The starting design is a 122-residue nanobody set against an ASCH domain-containing protein from Halobacteria.

Target sequence: MSDNEHREIKFADELVAPLLDGEKEATVRYDGFRGVGVGDTLLGTTTDGTPFAELEITRTATVLAVEAHDVIEVFGAKYSSTCPEDVIKSLNKHYDESIGPGTTVQVLVYEVQNRLDTNY

Starting nanobody: QVQLQESGGGLVQAGGSLRLSCAASGNSGSFYFMGWYRQAPGKEREFVAGIRRDGSTYYADSVKGRFTISRDNAKNTVYLQMNSLKPEDTAVYYCAVIGPRGWVDPGNLYYWGQGTQVTVSS

The two are predicted to dock like this:
């Protein structure tokens, strides 16, 4: 039964393996996730919408794009970007919005709660 | 508990300069990110400039080339040099800090100053 307690969150296919291995523990999102709180479970999906894991949110913050990398470091989470410029560049690549240092974004830190059976 | 105190605001004519300071007290730890933000009457607070622990600086497009942010980690103080001021720079300027991990409560990520008024007359 699909229920409303598991909001979907999509990841690029190449990020699924590092996420499942615990090497990617955070993501930065421009919209759609402002209401997500600590303890919520999100359904991680591939780009084609295939579920691969249930992710428990362990930290969240609404911050500016320029702050997001350092916020992830304060949270102690593993993340791929090394500087604010990389975060902003990645956001501009994924959204048709002009995203600058002062754009509000959501930082989500998660743990894999349940792996779902997938053939990746 | 960290306290932030801004200073250096005031009234200045267009084209003039001001230097703002934000001093942190109550913690000797190094901050990950220190920033200046501003809020004009009837508008939302907006980002002005930020500086990371490694010295990297970031600016809103509206102030780039005119404002310079710097910090003194030994004093836990951030500075904002504001040159070529325009009437549209009129706002209350706030500083805020993020970090370090062991210092910041997860539910209270930022510490904010009380603000200092900057008024630029034409």
């Amino acid at each position: 039964m699909s229920d409303n307690e598991h909001r979907e969150i999509k990841f690029a296919d190449e990020l699924v393996a590092p996420l499942l291995d615990g090497e990617k523990e955070a993501t930065v999102r421009y919209d759609g996730f402002r209401g997500v709180g600590v303890g919520d479970t999100l359904l991680g999906t591939t780009t084609d919408g295939t579920p691969f894991a249930e992710l428990e949110i362990t930290r969240t913050a609404t911050v500016l794009a320029v702050e997001a990398h350092d916020v992830i470091e304060v949270f102690g989470a593993k993340y791929s970007s090394t500087c604010p410029e990389d975060v902003i560049k990645s956001l501009n690549k994924h959204y048709d919005e002009s995203i600058g240092p002062g754009t509000t974004v959501q930082v989500l830190v998660y743990e894999v709660q349940n792996r779902l059976d997938t053939n990746y | 508990q960290v306290q932030l105190q801004e200073s250096g605001g005031g009234l200045v004519q267009a084209g003039g300069s001001l230097r703002l300071s934000c001093a942190a007290s109550g913690n000797s730890g190094s901050f990950y990110f220190m920033g200046w933000y501003r809020q004009a009457p009837g508008k939302e607070r907006e980002f002005v400039a930020g500086i990371r622990r490694d010295g990297s600086t970031y600016y809103a497009d509206s102030v780039k080339g005119r404002f310079t942010i710097s910090r003194d980690n030994a004093k836990n103080t951030v500075y904002l040099q504001m040159n070529s001021l325009k009437p549209e720079d009129t706002a209350v300027y706030y500083c805020a800090v993020i970090g370090p991990r062991g210092w910041v409560d997860p539910g209270n990520l930022y510490y904010w100053g009380q603000g200092t008024q900057v008024t630029v007359s034409s």

Both chains are numbered sequentially, without an antibody numbering scheme. Nothing here is measured in a laboratory: the structures and the effect of every swap are a model's predictions.

The nanobody lies across a target helix that mixes acidic residues (E67, D70, E73) with hydrophobic ones (V66, V71, V74). Binder Y32 and F33 in CDR1 and I98, R101 and L109 in CDR3 cover this helix. Binder Y37 and Y110 hydrogen-bond to target E67, while framework F47 rests on target L64, V66, P101 and G102. From CDR2, R52 forms a salt bridge with target D70, and Y58 lies against target V66, P84 and E85. Each round modifies the template, meaning the best design so far.

## Round 1: F33Y

F33Y in CDR1 ranks lower than the starting design. Tyrosine meets the same target residues as phenylalanine, V66, E67 and D70, so the contacts do not explain the loss. The added hydroxyl may be costly to bury without a hydrogen-bond partner.

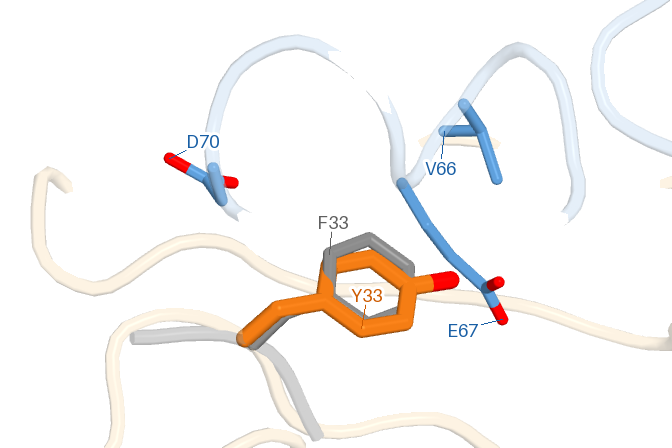
Binder swap F33Y, with the old side chain gray, the new one orange and target V66, E67 and D70 blue. The close-ups each come from a single predicted structure, whose polar contacts are dashed; some don't hold up in repeat predictions, and the text doesn't count them.

## Round 2: R52Y and Y58H

With R52Y and Y58H in CDR2, the nanobody is predicted to bind far more weakly, and the model cannot place it reliably. The pair removes the charge that meets target D70 and shrinks the ring over target V66, P84 and E85. Either loss could be responsible.

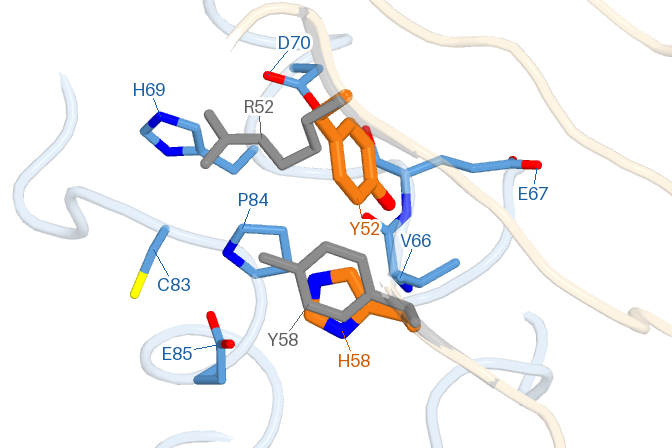
Binder swaps R52Y and Y58H, overlaid on the template's pose near target V66, D70, P84 and E85.

## Round 3: F33L and Y110I

Pairing F33L with Y110I makes binding less likely, by the model. Binder L33 reaches target E67 but no longer V66 or D70, and binder I110 touches target E67 without the tyrosine's hydrogen bond. Both aliphatic replacements give something up, and their costs cannot be separated.

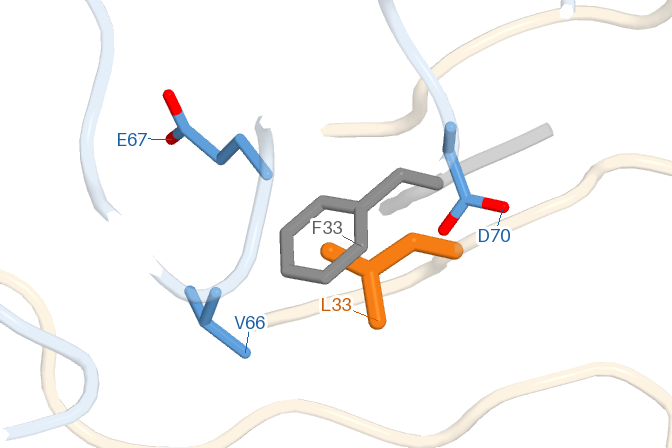
Binder swap F33L beside target V66, E67 and D70.

## Round 4: F33Y and Y58S

F33Y combined with Y58S ranks far lower, leaving no dependable binding geometry. Since F33Y alone costs less, the serine probably adds to the damage. It keeps a hydroxyl but lacks the ring that spans target V66, P84 and E85.

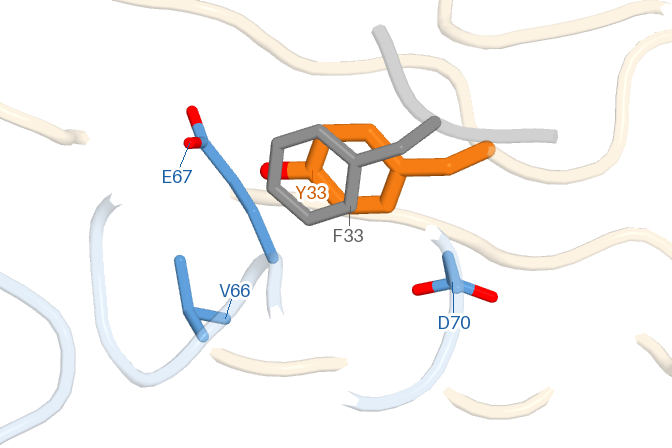
Binder swap F33Y with target V66, E67 and D70.

## Round 5: Y32W and R52V

For Y32W with R52V, predicted binding is much weaker and the nanobody's position uncertain. Tryptophan adds bulk where tyrosine lies on target D70, E73 and V74, while the short, neutral valine cannot form a salt bridge with target D70. Neither swap can be blamed alone.

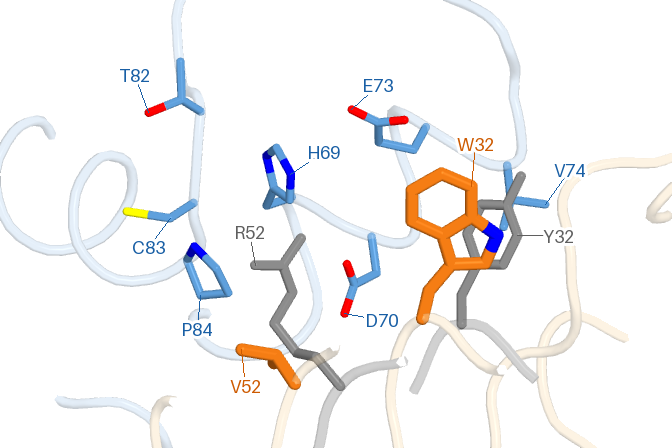
Binder swaps Y32W and R52V near target D70, E73, V74 and P84.

## Round 6: Y110K

Y110K in CDR3 is predicted to bind more tightly. Lysine still lies against target E67, but a salt bridge replaces the hydrogen bond, and binder I98 gains contact with target D70. A flexible, positively charged side chain plausibly suits this acidic site better than a neutral ring. The variant becomes the template.

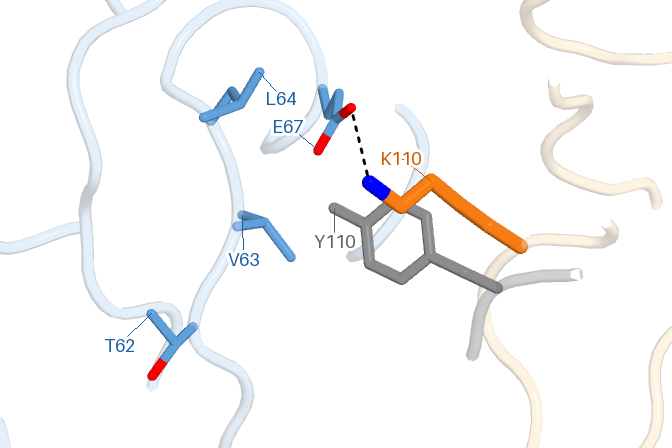
Binder swap Y110K beside target T62, V63, L64 and E67.

## Round 7: Y59R and G99I

Y59R in CDR2 and G99I in CDR3 together rank below the new template. Before and after, these positions only graze target P101 and V74, respectively, so the contacts offer no explanation. Replacing a flexible glycine with a branched residue might strain CDR3.

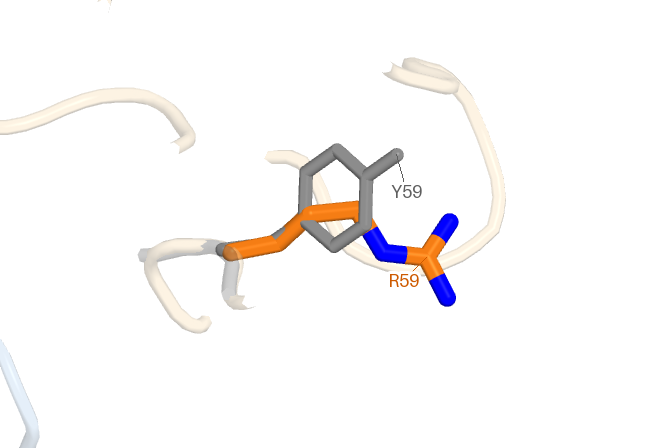
Binder swap Y59R, with no target residue near enough to show.

## Round 8: Y58T and I98V

The variant carrying Y58T and I98V is far less likely to bind, by the model, which finds no convincing arrangement for it. Both side chains shrink. Threonine presumably covers less of target V66 and P84, and valine may fall short of target E67 and D70.

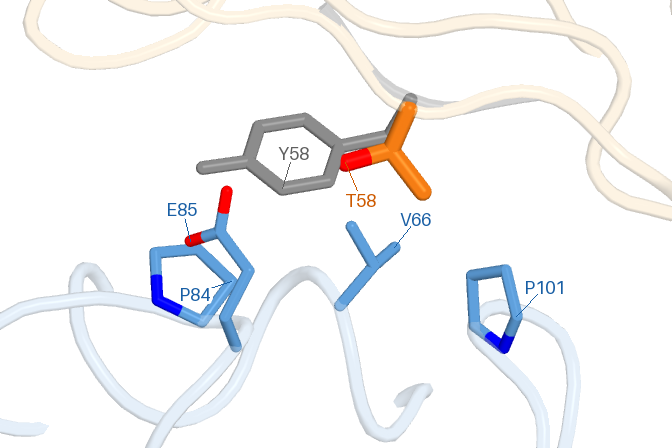
Binder swap Y58T, overlaid on the template's pose near target V66, P84, E85 and P101.

## Round 9: R52K and Y58E

R52K with Y58E ranks far lower. Binder K52 touches target D70 but loses the salt bridge and the contact with target P84, so keeping the charge does not preserve the interaction here. Binder E58 retains only target V66 and puts an acid where tyrosine hydrogen-bonds to target E85.

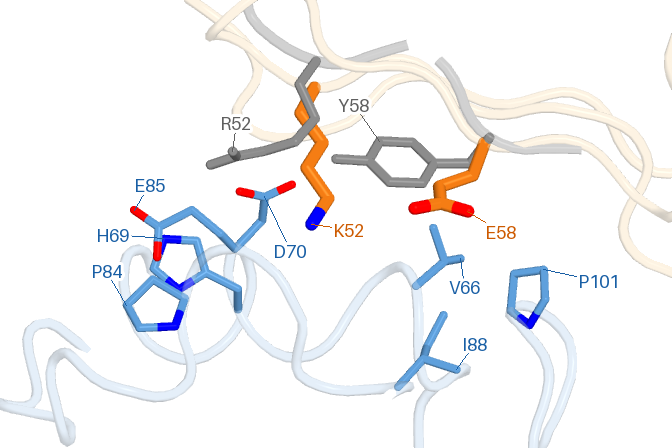
Binder swaps R52K and Y58E among target V66, D70, P84 and E85.

## Round 10: Y58L and L109F

Y58L and L109F greatly weaken predicted binding. Binder F109 extends beyond target V71 and F75 to A61 and V63, while binder L58 keeps target V66 and trades P84 and E85 for P101. Binder K110 also stops packing against target E67. Wider contact at one position does not ensure a better interface.

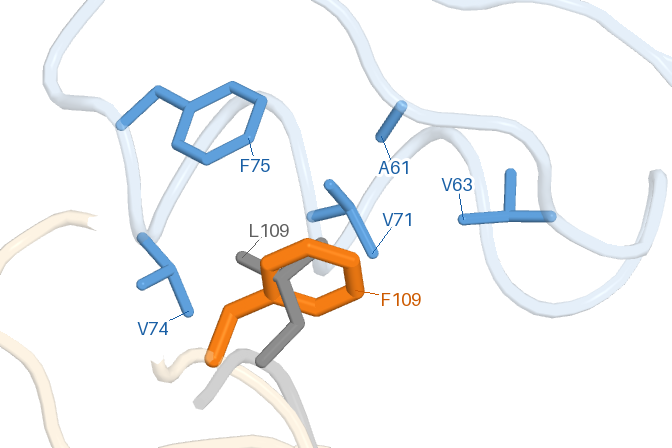
Binder swap L109F among target A61, V63, V71, V74 and F75.

## Round 11: Y32D and W103I

Y32D in CDR1 with W103I in CDR3 ranks higher, and both swaps pass into the template. Their own contacts do not explain why. Binder D32 gives up packing against target D70, E73 and V74 and sits near the like charge of D70, while binder position 103 has no lasting target contact in either form. Elsewhere, binder P106 gains target V74 and binder Y58 loses target E85, so a resettling of the loops may contribute.

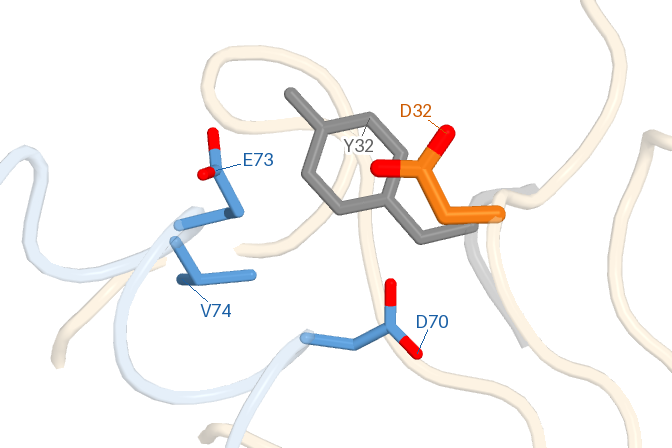
Binder swap Y32D beside target D70, E73 and V74.

## Round 12: P106F and K110I

With P106F and K110I in CDR3, the model finds binding much less likely and yields no trustworthy complex. Isoleucine cannot keep the salt bridge to target E67, and phenylalanine replaces a compact, loop-stiffening proline against target V74. Both are plausible causes.

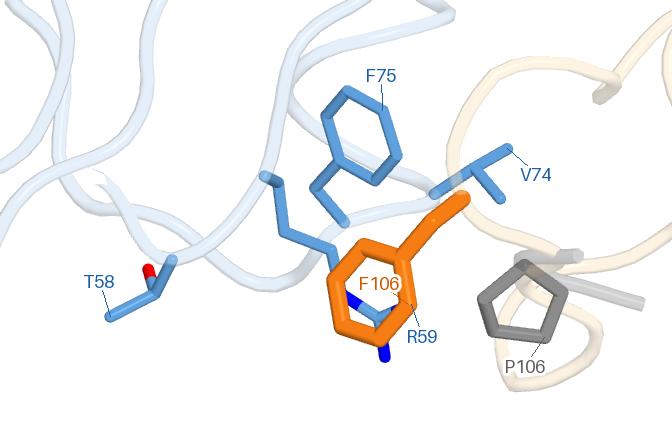
Binder swap P106F, overlaid on the template's pose near target T58, R59, V74 and F75.

## Round 13: R52H and Y59F

R52H and Y59F together give tighter predicted binding and are carried forward. Binder H52 exchanges the salt bridge with target D70 for a hydrogen bond and lies against target C83 as well as P84. Binder F59, like the tyrosine, only skims target P101. Binder Y58 now meets target E85 and I88 and hydrogen-bonds to the E85 backbone. CDR2 may therefore sit more snugly, though neither swap can take sole credit.

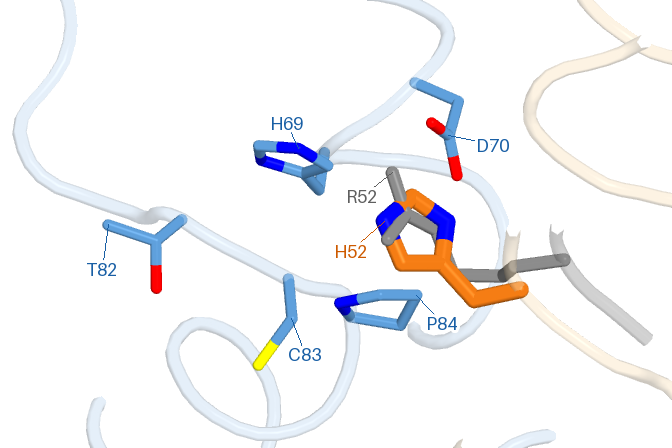
Binder swap R52H among target H69, D70, T82, C83 and P84.

## Round 14: D54N and Y58D

D54N with Y58D ranks lower. Binder position 54 stays at the margin, brushing target P84 instead of C83. Binder D58 keeps target V66 but loses P84, E85, I88, P101 and the backbone hydrogen bond, making it the likelier cause, although it is not tested alone.

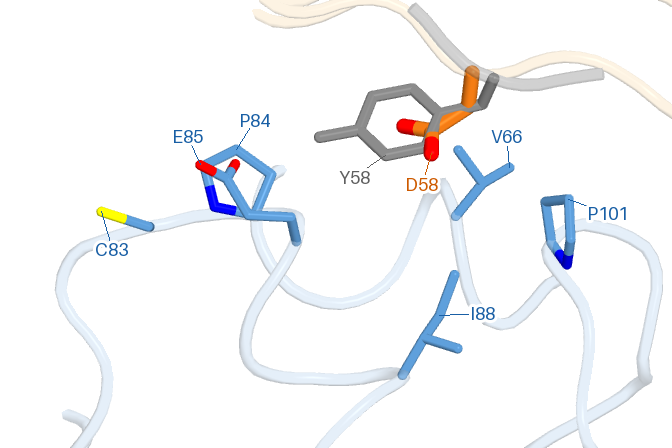
Binder swap Y58D near target V66, P84, E85, I88 and P101.

## Round 15: G99I and R101I

The CDR3 swaps G99I and R101I are predicted to weaken binding sharply. In the template, binder R101 rests on target V74 and G76 and hydrogen-bonds to the backbone of V74 and F75, despite the nearby positive charge of target R59. Isoleucine has no side-chain donor and makes no stable contact there. Binder position 99 remains marginal, but could contribute through loop shape.

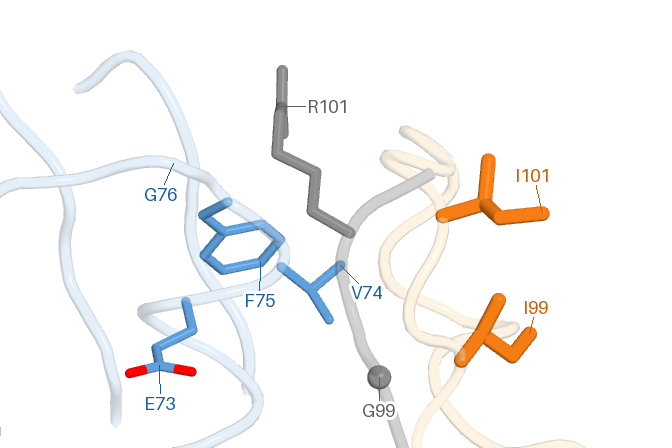
Binder swaps R101I and G99I beside target E73, V74, F75 and G76.

## Round 16: P100M

P100M ranks below the template. The proline has little contact with target V74, and methionine makes no consistent target contact. However, neighboring binder R101 loses its packing against target V74 and its hydrogen bonds to the V74 and F75 backbone. The proline probably acts indirectly, shaping CDR3 so that the arginine can reach.

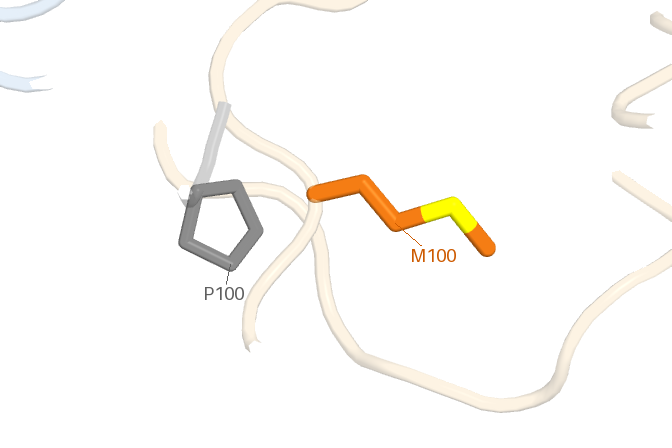
Binder swap P100M, with no target residue close enough to draw.

## Round 17: F33L and Y58R

Combining F33L and Y58R leaves the nanobody far less likely to bind, by the model, and without a reliable pose. Both swaps remove rings that lie on target V66. Any attraction between arginine and target E85 appears insufficient to compensate.

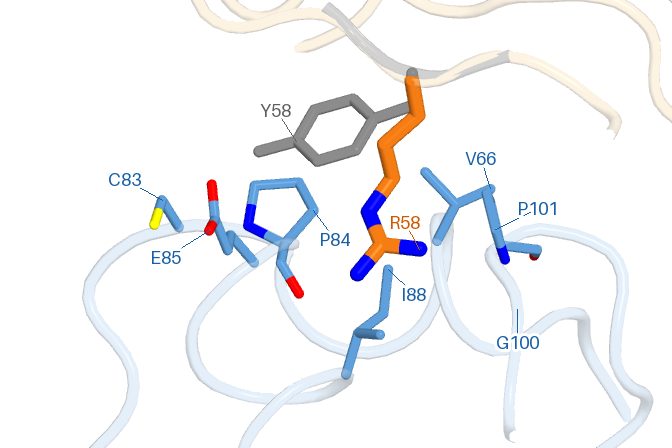
Binder swap Y58R, overlaid on the template's pose near target V66, P84, E85, I88 and P101.

## Round 18: Y58E

Y58E alone ranks far lower, and the model cannot settle on a placement. The swap removes a ring from target V66, P84, I88 and P101 and introduces an acid where tyrosine meets target E85. Lost hydrophobic packing is a likely cause, though the contacts do not explain why the Y58D pair in round 14 suffers less.

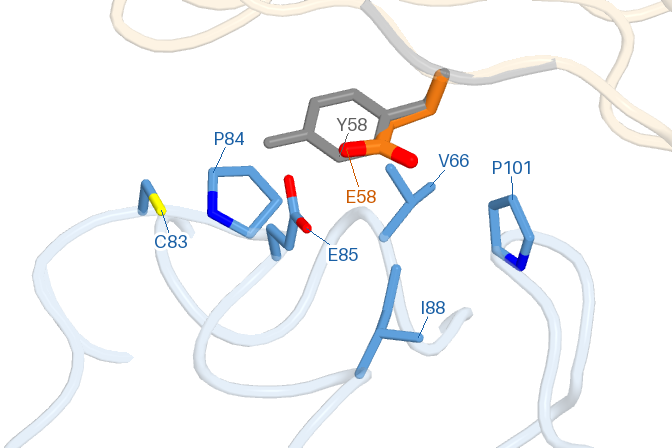
Binder swap Y58E, overlaid on the template's pose near target V66, P84, E85, I88 and P101.

## The final design and what the target favors

The best design is the template from round 13. It carries Y32D, R52H, Y59F, W103I and Y110K, ranks far above the start, and has a confidently predicted interface.

Final nanobody: QVQLQESGGGLVQAGGSLRLSCAASGNSGSFDFMGWYRQAPGKEREFVAGIHRDGSTYFADSVKGRFTISRDNAKNTVYLQMNSLKPEDTAVYYCAVIGPRGIVDPGNLKYWGQGTQVTVSS

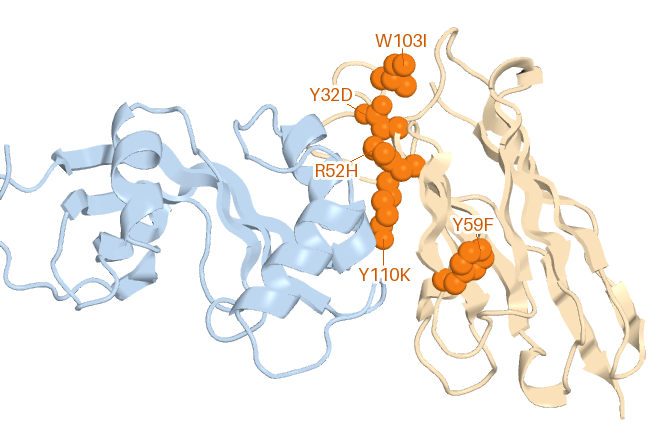
The final complex, with the target pale blue, the binder pale orange and side chains that differ from the start as orange spheres.

The predictions favor a binder that covers the target's hydrophobic patches and supplies polar partners for the acids between them. Tyrosine is preferred at binder position 58, over target V66, P84 and I88, since every variant replacing it ranks lower. Phenylalanine is favored at binder position 33, where even an added hydroxyl is costly. Binder Y37, F47, I98, V104, P106 and L109 complete the contact surface, though none is tested alone.

Opposite target E67, the model favors lysine at binder position 110, the only gain traced to a single swap. Opposite target D70, it accepts arginine at binder position 52 and prefers histidine accompanied by F59. At the end of the target helix, it favors binder R101 as a hydrogen-bond donor to the backbone, apparently positioned by binder P100. Binder D32 and I103 are supported only as a pair.

The predictions argue against small, aliphatic or charged replacements for binder Y58 and against disturbing the shape of CDR3. On the weaker evidence of paired swaps, they also discourage aliphatic residues at binder positions 52, 101 and 110, where the target offers polar partners.